The starting design is a nanobody that meets its target, a DUF2511 domain-containing protein from Pseudomonadota, mainly through CDR1 and CDR2. Every structure and effect on binding here comes from computation, not measurement. Residues are numbered sequentially along each chain, not by an antibody scheme.

Target: MSTKRFCISFLVCLLSACGAAGTEVSSDQFGKRWPFTVQKGIVDCKPPQSAIFITNGKSYQLNGSAMSAGYPPIDPIWRDNPEIPGTKISLGEMIRLAREHCRK

Starting design: QVQLVETGGGLVQPGGSLRLSCTASGFTGDFNQLTWYRQAPGKQRELVAVILFSTSSTNYTDSVRGRFTISRDNTKNMVYLQMNSLKPEDTAVYYCNVNDEKSWGQGTQVTVSS

In CDR1, G29 hydrogen-bonds to target G64 through its backbone, and D30 contacts target N63 and I95 while forming a salt bridge with R99. Binder N32, Q33 and L52 gather around target W78, and CDR2's S54 and T55 hydrogen-bond to target D75. Binder Y37 rests on target I84, and CDR3's N99 bonds through its backbone to target S90.

## Round 1: N32R, T35Q

How would you characterise the effect of N32R with T35Q? Unfavourable: predicted binding suffers. Binder R32 gains a salt bridge with target D75 but leaves W78, while Q35 finds no steady partner. The binder shifts and its T55 loses D75, so the new bridge may simply displace an existing interaction.

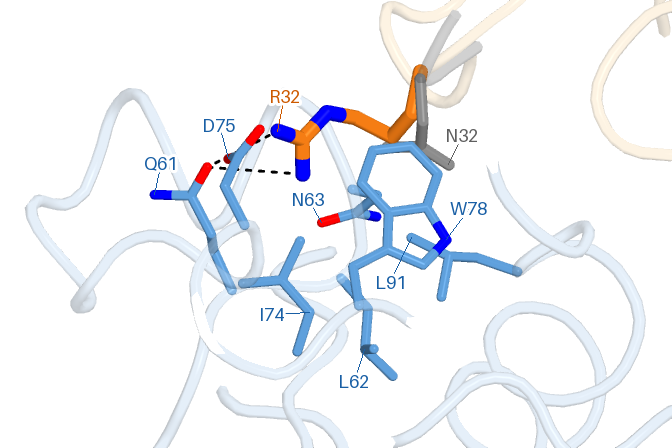
N32R near target Q61, D75 and W78, with the old side chain gray, the new one orange and target residues blue. Dashes in these pictures mark polar contacts in a single prediction; the description keeps to bonds found in a majority of the models.

## Round 2: Q33I, V50I, L52M, N99G

Are Q33I, V50I, L52M and N99G worth making? Probably not; binding is predicted to fall sharply, and no reliable complex emerges. Binder Q33 and L52 both lie against target W78 and K88, and isoleucine cannot offer glutamine's side-chain hydrogen bonding. Still, four simultaneous mutations leave the cause open.

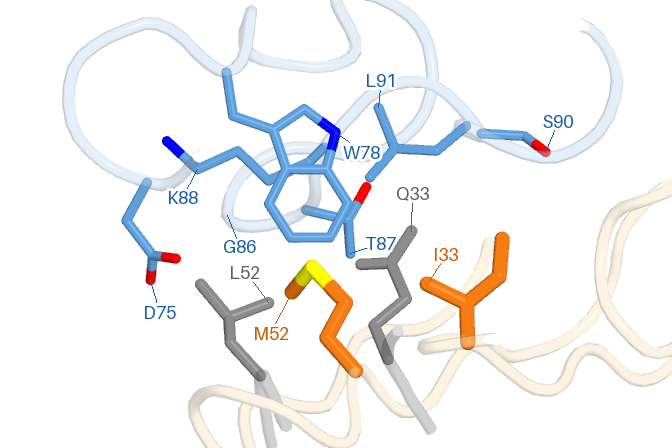
Q33I and L52M beside target W78 and K88.

## Round 3: S54D

What happens when the binder carries S54D? Predicted binding deteriorates badly, leaving the binder's placement uncertain. Its serine hydrogen-bonds to target D75. Aspartate would bring two negative charges together, a likely source of repulsion.

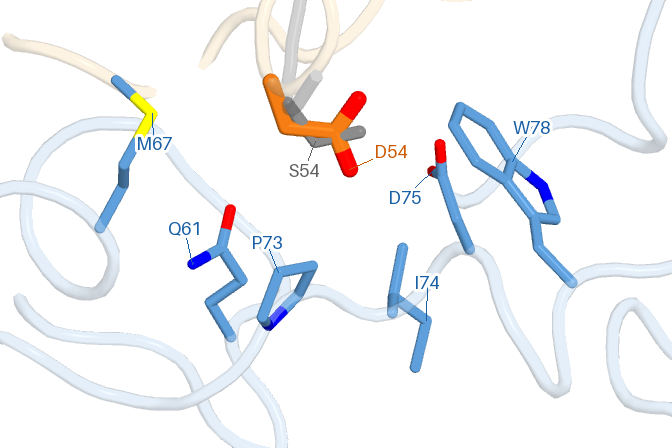
S54D near target P73 and D75.

## Round 4: F27L, L52T

If only improvements are affordable, does F27L with L52T qualify? It doesn't; predicted binding drops steeply, with no dependable docking. Binder F27 only grazes target R99, whereas L52 rests on W78 and K88. The shorter threonine may cover that patch poorly, though it is not tested alone.

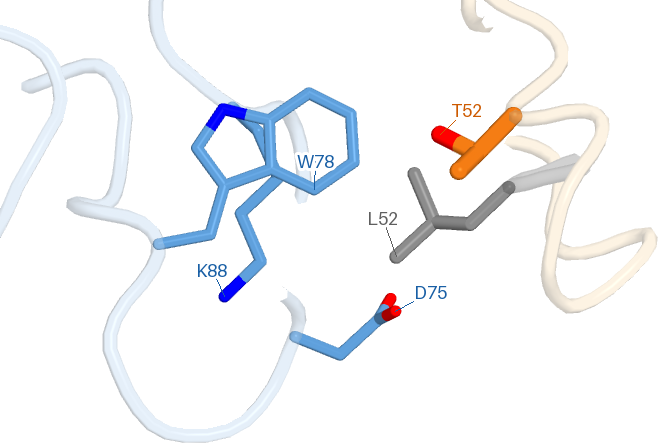
L52T beside target W78 and K88.

## Round 5: L52Y

Does L52Y raise binding? No, it is predicted to lower it. Tyrosine keeps leucine's contacts with target W78 and K88 and bonds to K88's backbone. But the binder shifts: despite new contacts elsewhere, its Q33 loses that same backbone partner and its D30 leaves target N63 and I95. The ring seems to fit only at its neighbours' expense.

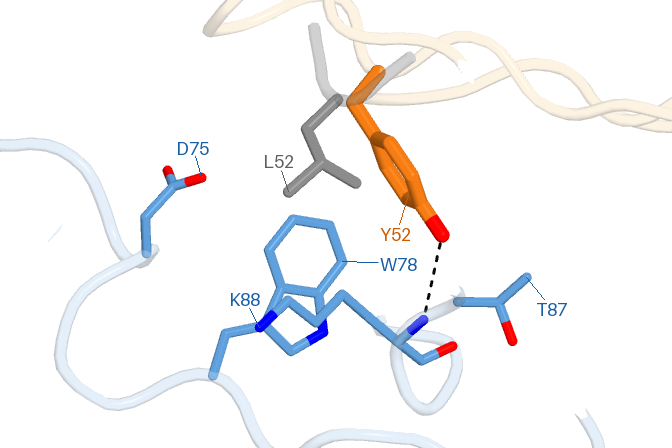
L52Y beside target W78 and K88.

## Round 6: L52G, N99H

How do L52G and N99H alter recognition of the target? Predicted recognition worsens greatly, and no convincing arrangement is found. Glycine removes the side chain covering target W78 and K88, while histidine might disturb the binder's backbone bond to target S90. Either could contribute.

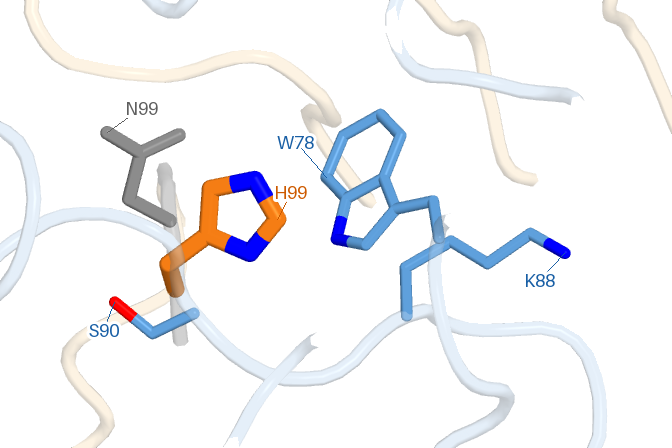
N99H, laid onto the earlier design's pose, near target K88 and S90.

## Round 7: G29D

What is the effect of G29D? Favourable: predicted binding improves, and this becomes the current lead. Binder D29 keeps glycine's backbone bond to target G64, adds hydrogen bonds to N63 and S65, and forms a salt bridge with R99. A carboxylate appears well matched to this cluster of hydrogen-bond donors and positive charge. Elsewhere, binder L47 gains target T87 and binder Q33 slips off W78.

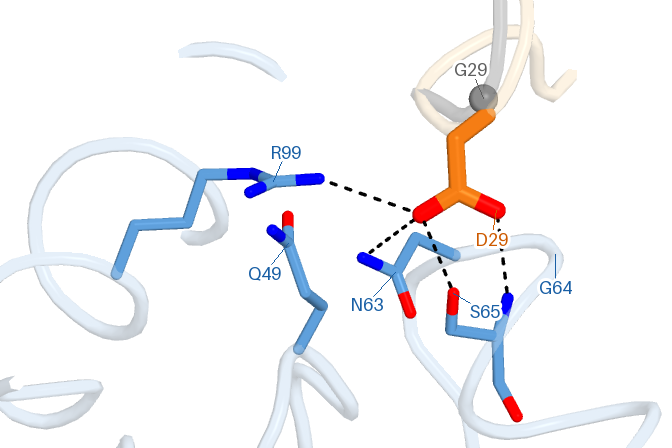
G29D among target N63, G64, S65 and R99.

## Round 8: Q33W, D100F

Is Q33W with D100F worthwhile? Probably not; a large loss of binding is predicted. Binder W33 spreads over target W78, K88, I89 and S90 but gives up glutamine's bond to the K88 backbone. Binder F100 hardly reaches the target, and T55 loses target D75. Broader packing apparently cannot make up for those hydrogen bonds.

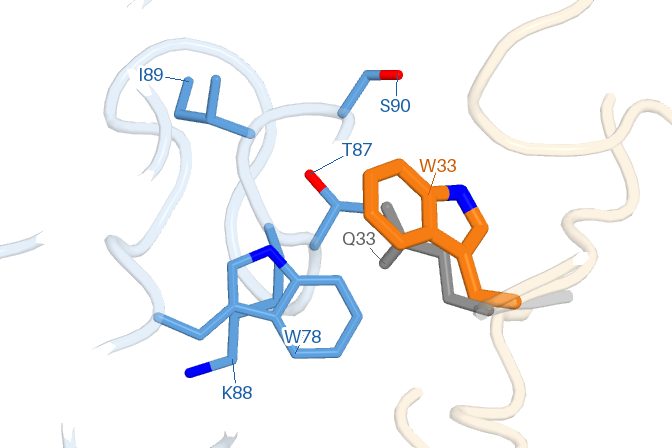
Q33W near target W78, K88, I89 and S90.

## Round 9: D100L, E101S

What happens with D100L and E101S in CDR3? Binding probably improves, and both mutations join G29D in the current lead. Binder D100 merely brushes target N81 and I84, whereas leucine settles against T87. Binder position 101 has no steady contact before or after. The new packing may help, as may shedding two charges, but the effects cannot be separated.

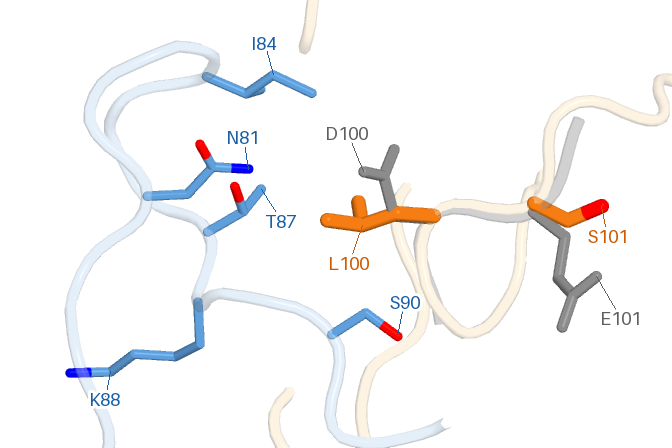
D100L and E101S near target N81, I84 and T87.

## Round 10: S54K

Would S54K earn a place on a budget reserved for gains? No; predicted binding goes far down. Lysine might seem a natural partner for target D75, yet it lies against Q61 and M67 instead. Serine's bond to D75 disappears, and binder T55 loses both D75's hydrogen bond and its contact with P73. The long chain probably overshoots.

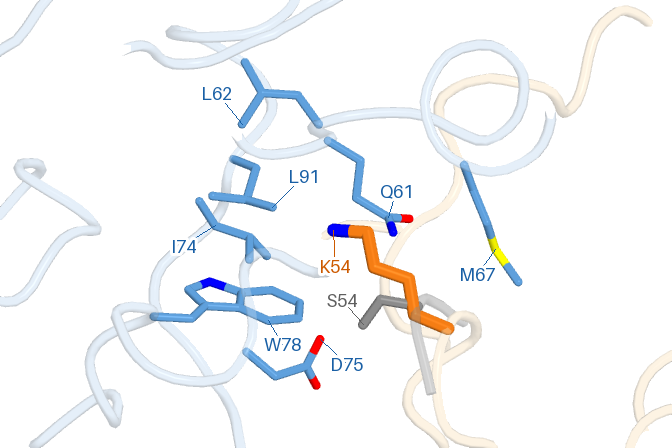
S54K near target Q61, M67 and D75.

## Round 11: N32L, T35S, N99L, L100V

Do N32L, T35S, N99L and L100V raise binding? They don't; the prediction is lower. Binder L32 keeps target W78 but trades L91 for Q61, L62, N63 and M67. Binder S35 and L99 remain marginal, and V100 loses target T87. Binder D29 also loses its bond to target N63 and its bridge to R99, which may outweigh the added packing.

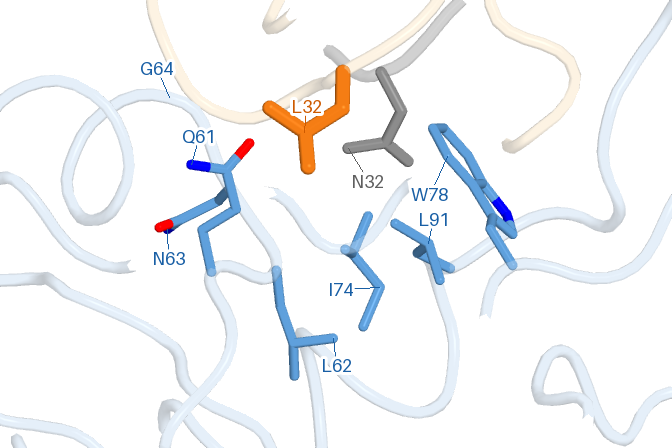
N32L near target Q61, L62, N63 and W78.

## Round 12: D29T, T55R

How do D29T and T55R change recognition? It is predicted to become much worse. Binder T29 keeps target G64 but loses N63, S65 and R99. Binder R55 still lies against target P73 and D75, without threonine's hydrogen bond. Both mutations remove polar contacts, so both may share the cost.

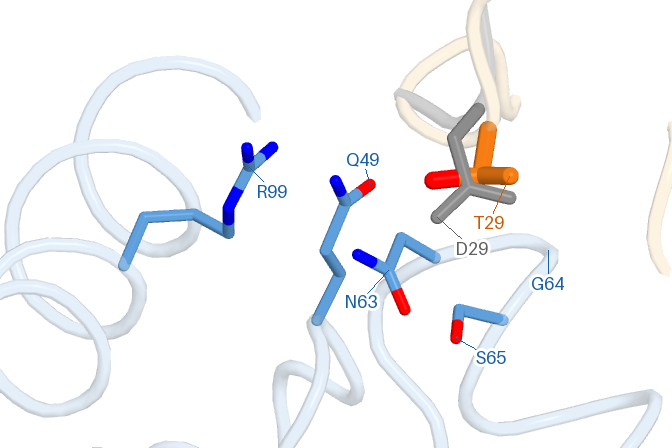
D29T near target N63, G64, S65 and R99.

## Round 13: S54R

How would you describe the effect of S54R? Unfavourable: binding is expected to suffer, though less than with lysine. Arginine gives up serine's bond to target D75 and reaches Q61, N63 and M67. With both charges faring poorly at binder position 54, a small neutral hydroxyl seems the better fit.

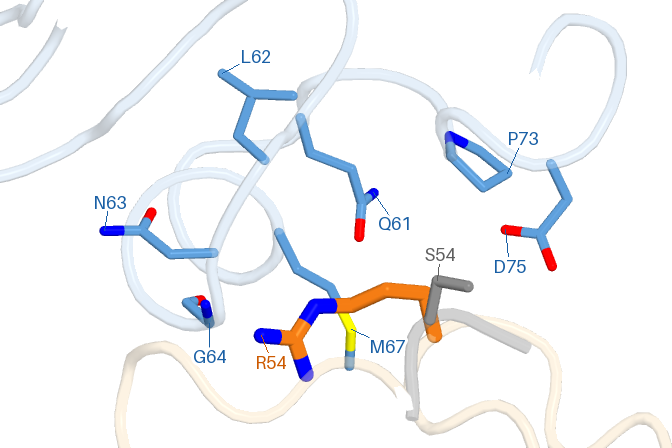
S54R near target Q61, N63, M67 and D75.

## Round 14: T28I, F31I, N32T, F53V

Are T28I, F31I, N32T and F53V worth trying? Probably, yes. A gain in binding is predicted, and all four enter the current lead. Binder T32 keeps asparagine's packing on target W78 and L91, position 53 still only skims target M67, and positions 28 and 31 make no steady contact. Framework L47 picks up target I84, but the contacts do little to explain the gain.

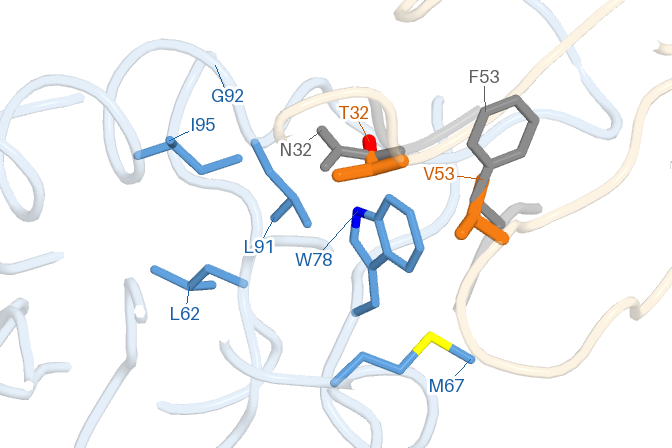
N32T and F53V near target M67, W78 and L91.

## Round 15: Q33Y

What happens when the binder carries Q33Y? Predicted binding deteriorates severely, and no trustworthy complex forms. Binder Q33 lies against target W78 and K88 and bonds to the K88 backbone. This lone mutation suggests that the site needs glutamine's particular reach and amide group.

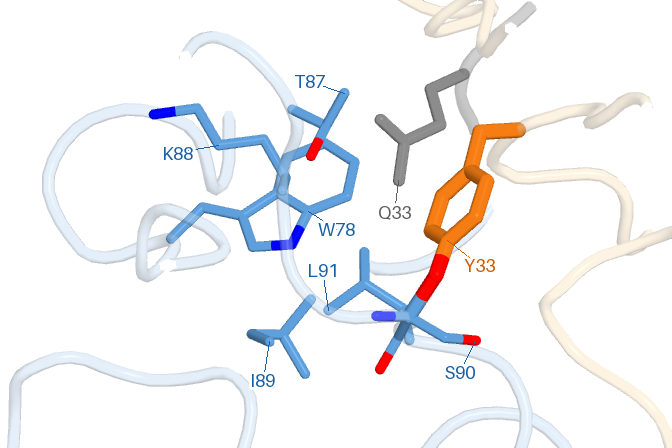
Q33Y near target W78 and K88.

## Round 16: Q33K, T55R

Does Q33K with T55R qualify as an improvement? It doesn't; predicted binding plunges, with no settled docking. The pair replaces the binder's hydrogen-bond partners for target K88 and D75. Lysine could also be repelled by K88, although its share of the loss is unknown.

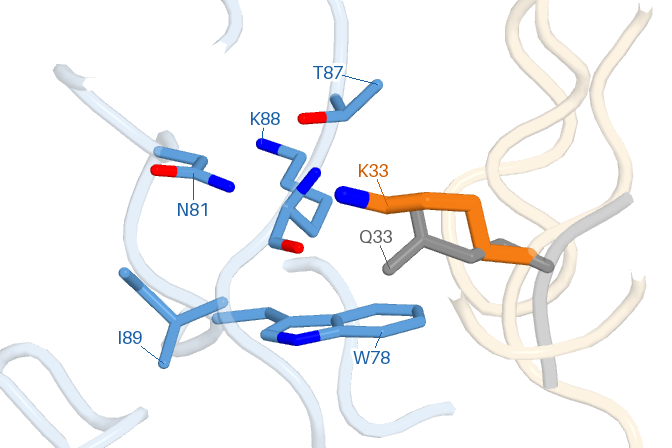
Q33K, laid onto the earlier design's pose, near target W78 and K88.

## Round 17: D30N, T32D

Does D30N with T32D raise binding? No, it is predicted to lower it greatly. Binder N30 exchanges the salt bridge to target R99 for a hydrogen bond and loses N63. Binder D32 keeps target W78 and L91 and adds bonds to S90 and the L91 and G92 backbone, while binder D29 comes off target G64. Moving the charge to a greasier site may cost more than the new bonds return.

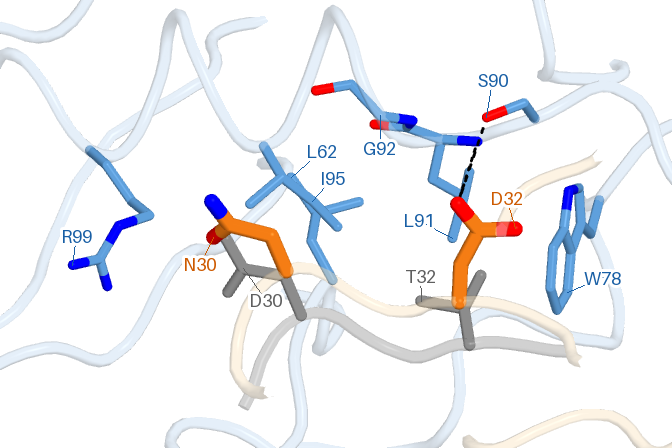
T32D and D30N near target W78, S90, L91 and R99.

## Round 18: F27Y, D29N, Q33S, N59G

How do F27Y, D29N, Q33S and N59G affect recognition? Predicted recognition worsens sharply, with no credible placement. In the current lead, binder F27 and D29 both meet target R99, while N59 only grazes target G86. Neutralising D29 and shortening Q33, the partner of target K88, are plausible causes, but neither is isolated.

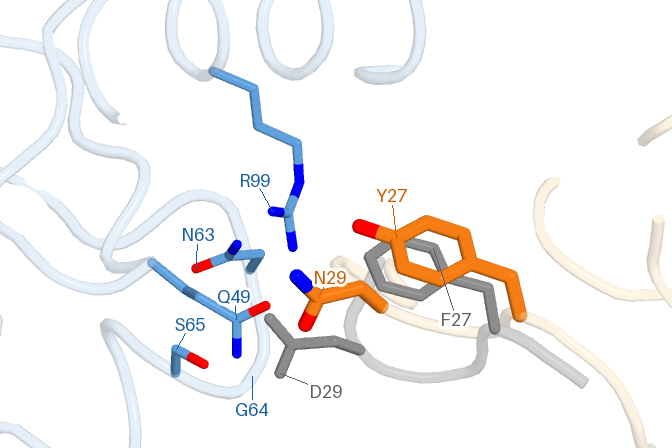
D29N and F27Y, laid onto the earlier design's pose, near target N63, S65 and R99.

## Round 19: D29P, D30A, L52I, V53P

What is the effect of D29P, D30A, L52I and V53P? Strongly unfavourable for predicted binding, and the complex cannot be modelled with confidence. Both binder carboxylates facing target R99 disappear, the side chain against target W78 and K88 changes shape, and two prolines may distort the loops. Any of these could matter.

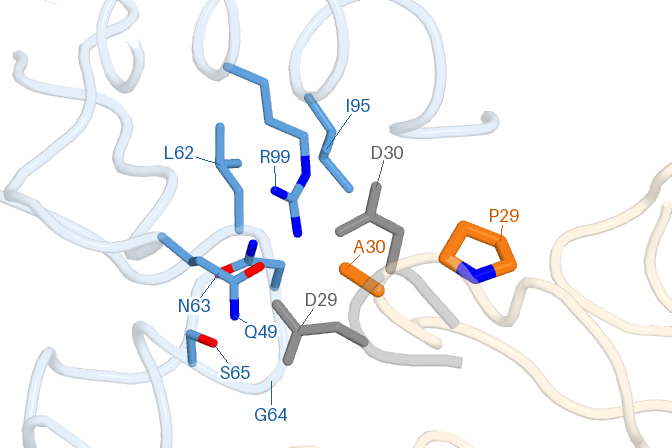
D29P and D30A, laid onto the earlier design's pose, near target N63, G64 and R99.

## What the target asks of a binder

The best design comes from round 14 and carries T28I, G29D, F31I, N32T, F53V, D100L and E101S. It is predicted to bind far better than the start, with a confidently modelled interface.

Final design: QVQLVETGGGLVQPGGSLRLSCTASGFIDDITQLTWYRQAPGKQRELVAVILVSTSSTNYTDSVRGRFTISRDNTKNMVYLQMNSLKPEDTAVYYCNVNLSKSWGQGTQVTVSS

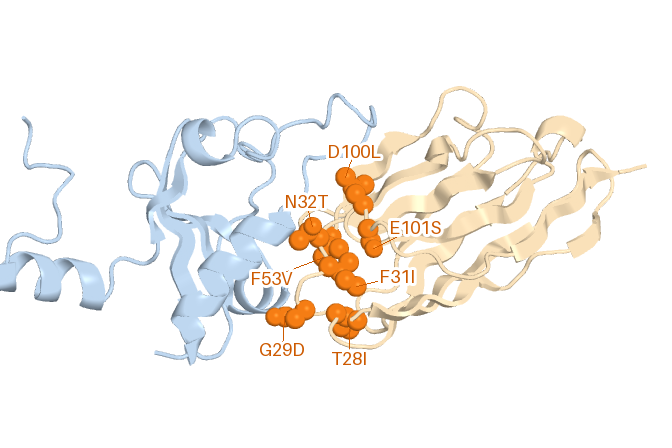
The final complex, with the target pale blue, the binder pale orange and side chains that differ from the start as orange spheres.

The predictions favor aspartates at binder positions 29 and 30, facing target N63 and R99, with D29 also engaging G64 and S65. G29D is the only gain traced to a single mutation.

Around target W78, K88 and L91, they favor moderate size: threonine or asparagine at binder position 32, glutamine at 33 and leucine at 52. Target D75 appears best served by the small hydroxyls of binder S54 and T55. At the edge, binder L47 and L100 cover target I84 and T87, though their individual value is untested.

The predictions argue against aromatic rings at binder positions 33 and 52, charges at 54, and combinations that remove either CDR1 aspartate or place a charge at 32 or 55. New contacts are a poor bargain here when they displace the hydrogen bonds and salt bridges already in place.